# Substitutions in a minibinder against a DUF551 domain-containing protein

Target sequence: MSRITYVVEYPDGQEPPVHVNMDVAGGHPVAFRFGDALAEPVARPLPVWNEDLGDVVWWCWENGEWLGEAAWIGTPNDRAWPGYHTHWTPHPVFPADIPPTDNLEGQDHD

Starting binder, the first template: SMLEEFKAGGAEFRAILEALPNPGDRRYQILAEIADALEEQLRQIEEETSPGERRRLMLKFILNHASAVRALAAFIERLRQ

A model of the two together, with the target as the first chain:
Amino acid sequence: MSRITYVVEYPDGQEPPVHVNMDVAGGHPVAFRFGDALAEPVARPLPVWNEDLGDVVWWCWENGEWLGEAAWIGTPNDRAWPGYHTHWTPHPVFPADIPPTDNLEGQDHD
Amino acid sequence: SMLEEFKAGGAEFRAILEALPNPGDRRYQILAEIADALEEQLRQIEEETSPGERRRLMLKFILNHASAVRALAAFIERLRQ
């Protein structure tokens, strides 16, 4: 068995009902979520970072664009802080309590 | 040792950068700041006496060095445009 994810946009108030036995393009839905589950992370500005957040991925917004691929993992309090970054996104952390992904369906998941 | 391999990687990054043209370019200057930060990470790893903390710092170096190499490659490709 394989799974596909897509996001569907409806005019407000024209969203179809959701129920457990509905057919979705010939498939059996196994999960639903309102909103855009595939939305890219929004970069947050430096001043909203704090020590409780720990290591994050740092980016530089300059002259209407993100500068290069020089993402830096760390915090502004690190001794080895490059110092030019303006925004950050969450860093994928070690998943302490999330079970390892094991594709029991045996699909193209390699 | 693994620290010597990390030092060699940092030195190679710096050497490649210093051989490139346009040191006044903003992206070049950013890569120079990254080089300085990588070299500081190596000093932190060398100074750290806690085995667990040292391993954590080494992992951060690996990830930041890999990201830095990609940024350097992108700058080189940009110079060809």

All structures and outcomes described here were computed, not measured.

## Trial 1: A37M/Q44Y/E47D

With A37M/Q44Y/E47D in the binder, the complex was predicted to be far less stable. In helix 2 of the template, Ala37 had nestled against target Trp72, Ala80 and Pro82, Gln44 had grazed Arg79 and Ala80, and Glu47 had formed a salt bridge with Arg79. The variant could not be placed reliably on the target. Methionine may have crowded the alanine site, though any of the three substitutions could have contributed.

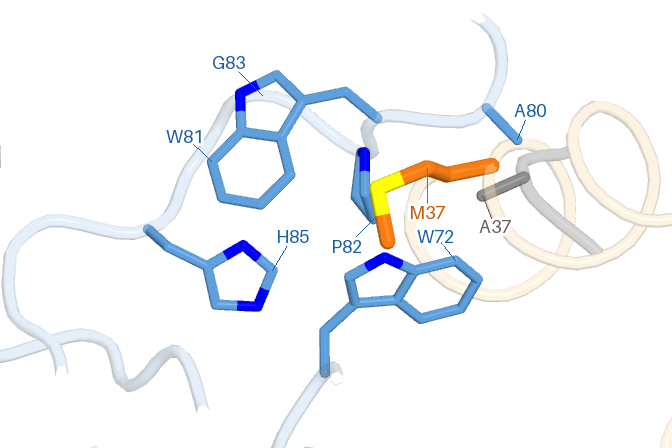
A37M overlaid on the template's pose near target Trp72, Ala80 and Pro82, with the old side chain gray, the new one orange and target residues blue. The close-ups each come from a single predicted structure, whose polar contacts are dashed; a bond that most other predictions lack is treated as absent in the text.

## Trial 2: I30F/A37F/R56K

Scoring I30F/A37F/R56K suggested much poorer binding. Binder Ile30 had rested on target Tyr84, and Arg56, in helix 3, had paired with target Asp55. No dependable pose emerged. Lysine preserved the positive charge, so the two added rings seemed likelier causes, particularly another large side chain at position 37.

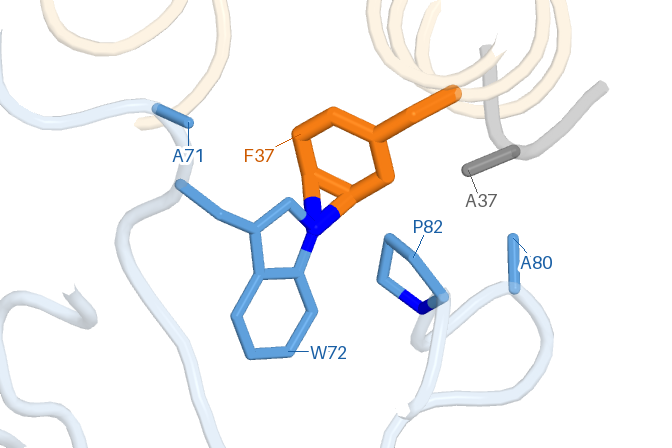
A37F beside target Trp72, Ala80 and Pro82.

## Trial 3: E40W/Q44K/R56E

For E40W/Q44K/R56E, the predicted binding verdict was strongly unfavorable. Binder Glu40 had lain against target Arg79 and Ala80, forming a salt bridge with the arginine. The variant's placement was uncertain, but the chemistry suggested several problems: tryptophan removed that acid, Lys44 added positive charge near target Arg79, and Glu56 put an acid where target Asp55 had met a base.

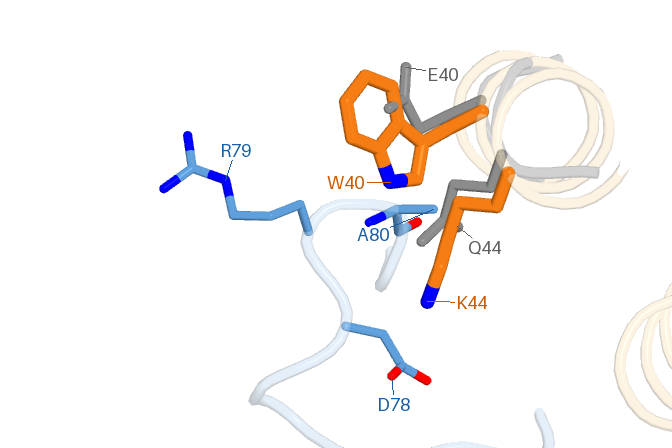
E40W and Q44K with target Asp78, Arg79 and Ala80.

## Trial 4: I30F/I34G/K60A

The I30F/I34G/K60A mutant was expected to bind less avidly than the template. Binder Ile30 and Ile34 had both touched target Tyr84, while Lys60 in helix 3 had bridged target Asp55 and Asp78. No trustworthy pose was found. Alanine could form neither salt bridge, and glycine both removed a hydrophobic side chain and may have loosened helix 2.

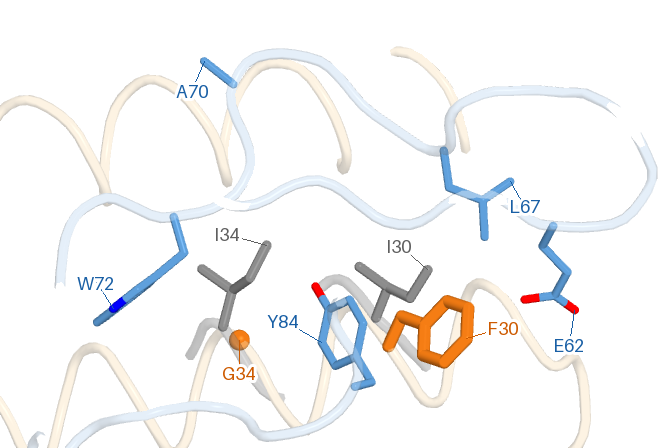
I30F and I34G near target Leu67, Trp72 and Tyr84.

## Trial 5: R26H/L38I/N64Q

Assuming the binder acquired R26H/L38I/N64Q, the modelled complex became far less stable. Binder Arg26 had paired with target Glu62, and Leu38 had leaned on target Trp72. Binder Asn64 had contacted Trp72 and Ile73 in a target strand, hydrogen bonding to the Ile73 backbone. The variant had no well-defined pose. Histidine is shorter than arginine and mostly neutral, isoleucine branches closer to the backbone, and glutamine may overshoot that hydrogen bond, so each substitution offered a possible explanation.

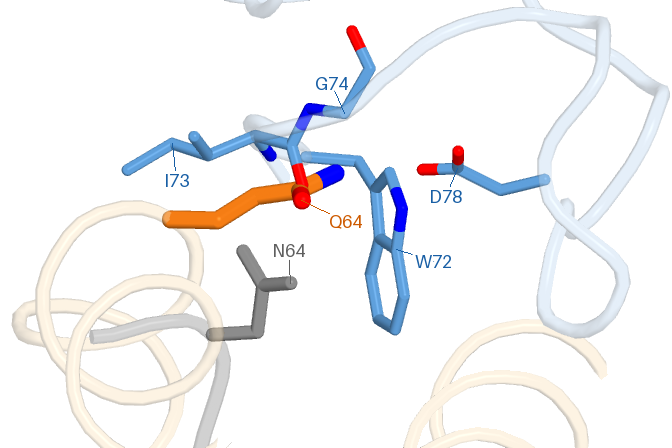
N64Q overlaid on the template's pose beside target Trp72, Ile73 and Gly74.

## Trial 6: A37L

Scoring A37L alone pointed to much poorer binding. The alanine's contacts with target Trp72, Ala80 and Pro82 gave way to an unreliable pose. This isolated position 37 as sensitive: the site probably had room for a methyl group but little more, which fitted the earlier methionine and phenylalanine variants. The starting binder remained the template.

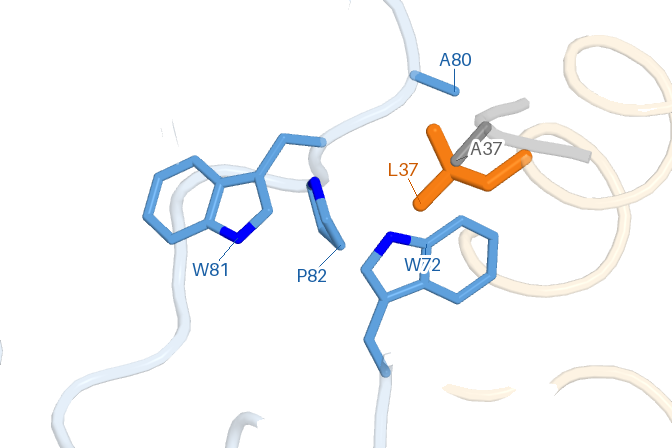
A37L among target Trp72, Ala80, Trp81 and Pro82.

## Trial 7: A68W

Looking at A68W, the computed binding verdict was neutral. Binder Ala68, in helix 3, had made no lasting contact, and the tryptophan only brushed target Ala70. Binder Ile34 also picked up a contact with target Trp72. The large ring apparently fitted without burying enough surface to matter, and it was not retained at this point.

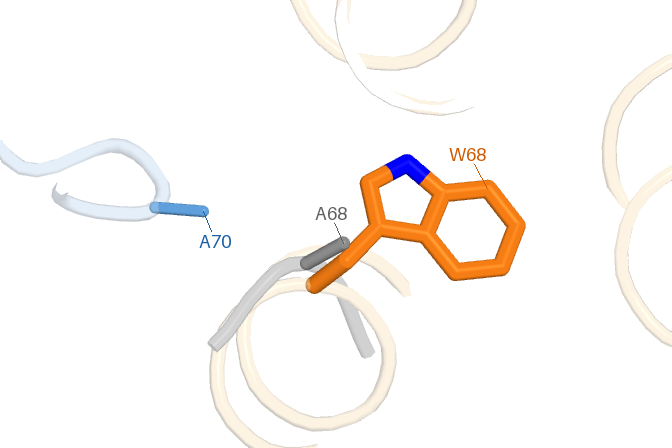
A68W next to target Ala70.

## Trial 8: R43K

The R43K mutant was predicted to bind about as well as the template. Arg43, in helix 2, had no persistent target contact, and lysine merely skimmed target Arg79. Exchanging one base for another at the edge of the interface seemed to change little, and the template stayed.

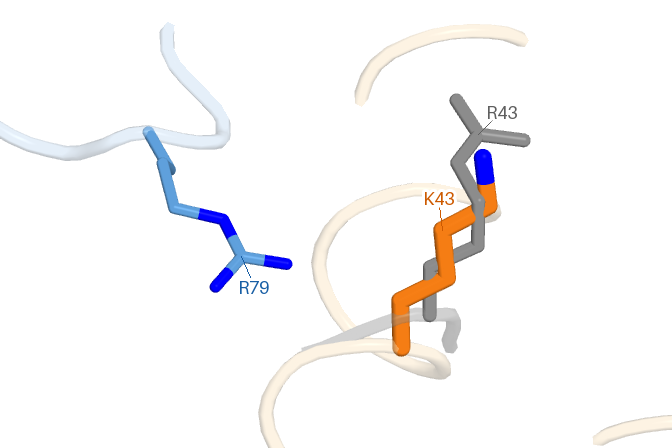
R43K near target Arg79.

## Trial 9: E33L

Once the binder acquired E33L, the complex was predicted to be more stable. Glu33, in helix 2, had only just reached target Pro82 and Tyr84, whereas leucine settled against both. These two rings offer a largely nonpolar surface, which presumably suited a hydrocarbon side chain better than a carboxylate. The gain came despite loss of the salt bridge between binder Glu47 and target Arg79. This variant became the template.

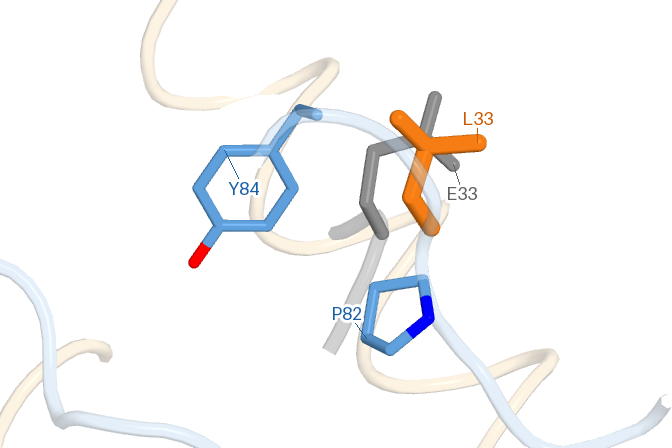
E33L with target Pro82 and Tyr84.

## Trial 10: M2E/Q41S/A68W

Scoring M2E/Q41S/A68W suggested better binding. Binder position 2, in helix 1, stayed clear of the target. Gln41 had pressed against target Trp72 and Ala80, but serine kept only a faint touch on Ala80. Trp68, like the alanine it replaced, grazed target Ala70.

Elsewhere, binder Ile34 gained contact with target Trp72, Gln44 came to rest on Arg79, and Glu47 recovered its salt bridge. Binder Ala37 lost contact with target Ala80, and Gln44 lost a hydrogen bond to Asp78. The smaller serine may have let helix 2 reseat, but no substitution could be credited individually. All three were carried forward.

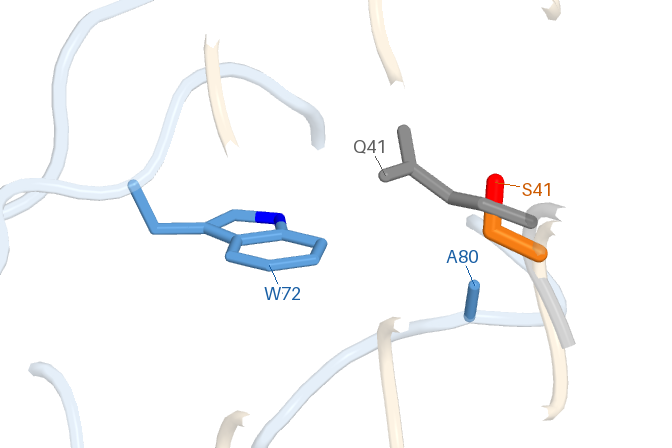
Q41S beside target Trp72 and Ala80.

## Trial 11: R26V/A71Y/R78K

For R26V/A71Y/R78K, the predicted binding verdict was unfavorable. Binder Val26 gave up the salt bridge to target Glu62, retaining only light contact with Glu62 and Leu67. In helix 3, Tyr71 lay on target Ala70 as alanine had, while Lys78 failed to keep the arginine's salt bridge with target Glu69. Losing two charge pairs with this acidic loop, with no new partner for the tyrosine, plausibly explained the decline.

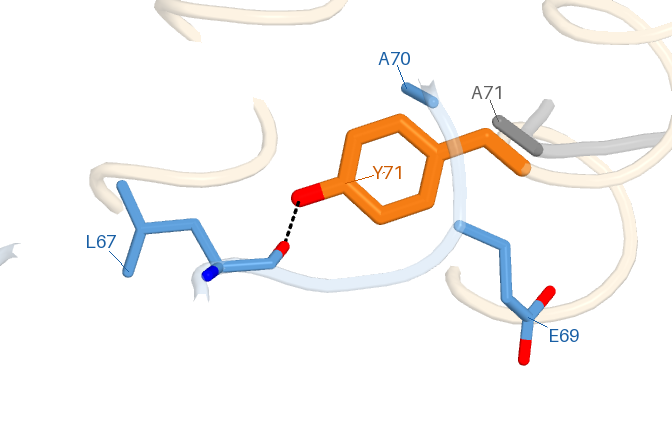
A71Y near target Leu67, Glu69 and Ala70.

## Trial 12: I34T

The I34T mutant was expected to bind much as the template did. Binder Ile34 had contacted target Trp72 and Tyr84. Threonine held on to Trp72 and hydrogen bonded to Tyr84, while binder Leu59 lost contact with target Phe94. The new polar interaction may have roughly offset the lost hydrophobic contact. The template was unchanged.

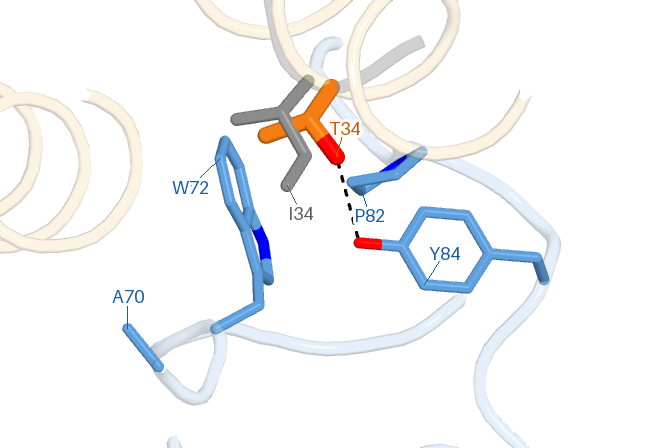
I34T with target Trp72 and Tyr84.

## Trial 13: I34P/S41E/K60F

With I34P/S41E/K60F, the modelled complex was far less stable. Binder Ile34 had lain on target Trp72 and Tyr84, Ser41 had brushed Ala80, and Lys60 had touched Ile73 while bridging Asp55 and Asp78. The variant could not be positioned with confidence. Proline may have distorted helix 2, glutamate added bulk and charge, and phenylalanine could not pair with either target aspartate.

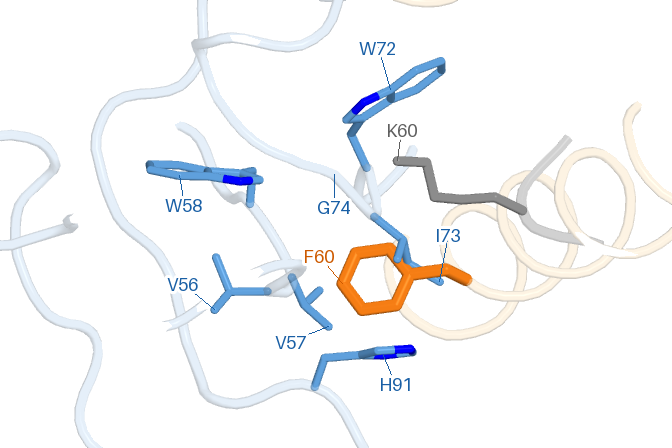
K60F overlaid on the template's pose near target Trp58, Trp72 and Ile73.

## Trial 14: R26F/E40S/E47A

Scoring R26F/E40S/E47A indicated much poorer binding, and no reliable pose was obtained. Each substitution removed a charged partner: binder Arg26 for target Glu62, and binder Glu40 and Glu47 for target Arg79. Their combined loss was the likely cause, although trial 9 had shown that the Glu47 bridge could lapse in an improved design.

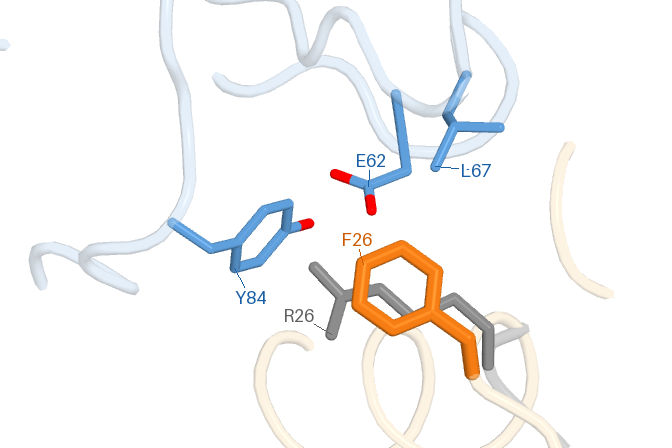
R26F beside target Glu62, Leu67 and Tyr84.

## Trial 15: A15S/I34T/A73P

Looking at A15S/I34T/A73P, the computed binding verdict was favorable. Binder positions 15, in helix 1, and 73, in helix 3, made no sustained target contact before or after. Thr34 touched target Trp72 and Tyr84 more lightly than isoleucine had. Meanwhile, binder Leu33 gained contact with target Pro82, and Trp68 settled onto target Glu69 and Ala70.

Since I34T alone had been neutral, the gain may have involved an indirect adjustment of the helices, perhaps through a proline bend. The contacts did not establish the cause. This variant became the template.

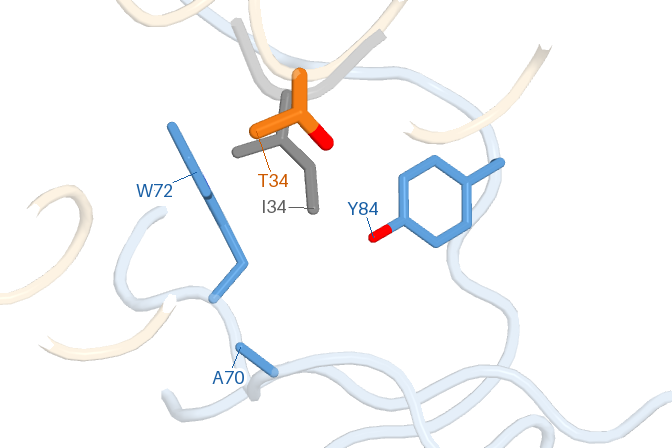
I34T near target Ala70, Trp72 and Tyr84.

## Trial 16: I30G

The I30G mutant was predicted to bind less avidly than the template. Binder Ile30 had sat against target Leu67 and Tyr84, whereas glycine hardly reached Glu69 and Tyr84. Binder Thr34 gained contact with target Trp72, but Trp68 lost it. Removing the side chain probably left a hydrophobic patch uncovered and may also have made helix 2 more flexible.

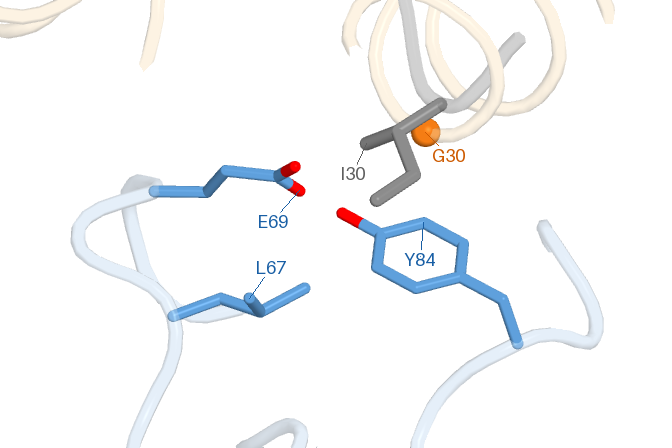
I30G with target Leu67, Glu69 and Tyr84.

## Trial 17: A37L/E40D/Q44A

Assuming the binder acquired A37L/E40D/Q44A, the predicted complex was far less stable. Binder Ala37 had contacted target Trp72 and Pro82; leucine left Trp72 and lay against Ala80, Trp81 and Pro82. Asp40 kept the salt bridge to target Arg79 but lost the glutamate's packing against Arg79 and Ala80. Ala44 still contacted Arg79.

Binder Ser67 gained a hydrogen bond to the backbone of target Ala71, but binder Arg43 moved close to the like-charged target Arg79. Given trial 6, an oversized Leu37 displacing helix 2 was a likely contributor.

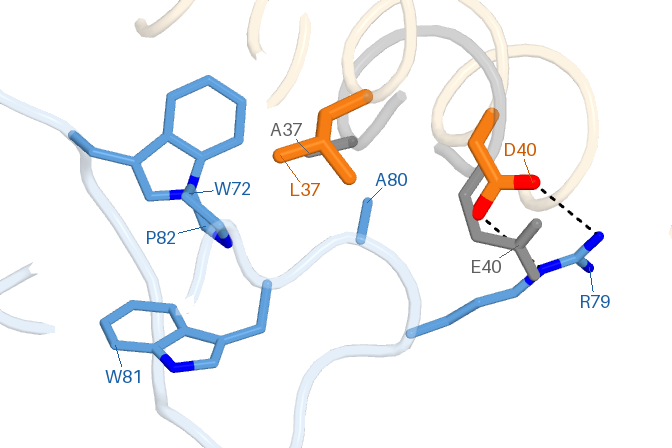
A37L and E40D among target Trp72, Arg79, Ala80, Trp81 and Pro82.

## Trial 18: I30V

Scoring I30V suggested essentially unchanged binding. Binder Val30 preserved the isoleucine's contacts with target Leu67 and Tyr84. Unlike glycine, it apparently supplied enough branched hydrocarbon to cover the patch. Ile30 was retained.

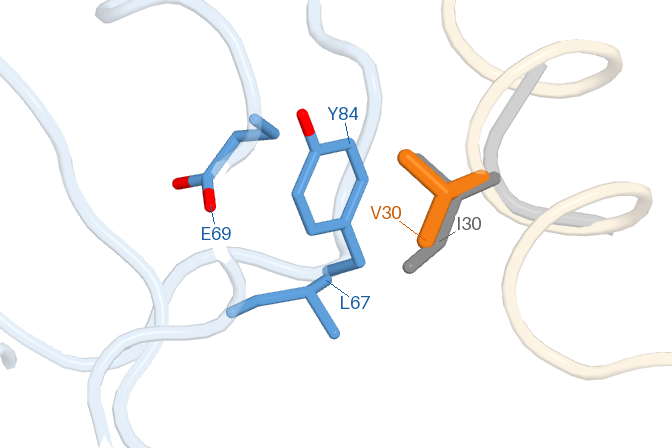
I30V near target Leu67, Glu69 and Tyr84.

## The overall best design

The trial 15 variant was the best, carrying M2E/A15S/E33L/I34T/Q41S/A68W/A73P. Its interface was modelled with confidence, and it was predicted to bind far better than the starting binder.

Final sequence: SELEEFKAGGAEFRSILEALPNPGDRRYQILALTADALEESLRQIEEETSPGERRRLMLKFILNHASWVRALPAFIERLRQ

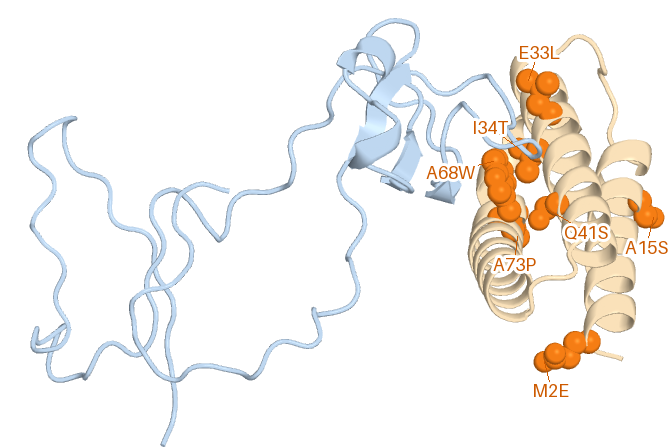
The whole final complex, with the target pale blue, the binder pale orange and side chains that differ from the start as orange spheres.

## What the predictions favored

Binder helices 2 and 3 carried the interface. The predictions favored a small side chain at binder position 37, against target Trp72 and Pro82, flanked by nonpolar ones: isoleucine or valine at 30 for Leu67 and Tyr84, leucine at 33 for Pro82 and Tyr84, and Leu38 on Trp72. E33L was the only gain traced to a single substitution. Position 34 accepted isoleucine or threonine.

In helix 3, binder Leu63 and Asn64 met target Ile73, with the asparagine hydrogen bonding to its backbone. Binder Trp68, Ala71 and Phe75 covered the target loop from Gly68 to Ala70, though Trp68 had been neutral alone.

The favored designs also matched the target's charges, with binder Arg26 facing Glu62, Arg56 and Lys60 facing Asp55, Lys60 also reaching Asp78, and Glu40 and Glu47 facing Arg79. Support for these pairs came from combined substitutions, so their individual worth remained uncertain.

The predictions argued most clearly against bulk at binder position 37 and glycine at 30. More tentatively, they disfavored glycine or proline at 34, lengthening Asn64, and removing or reversing the paired charges.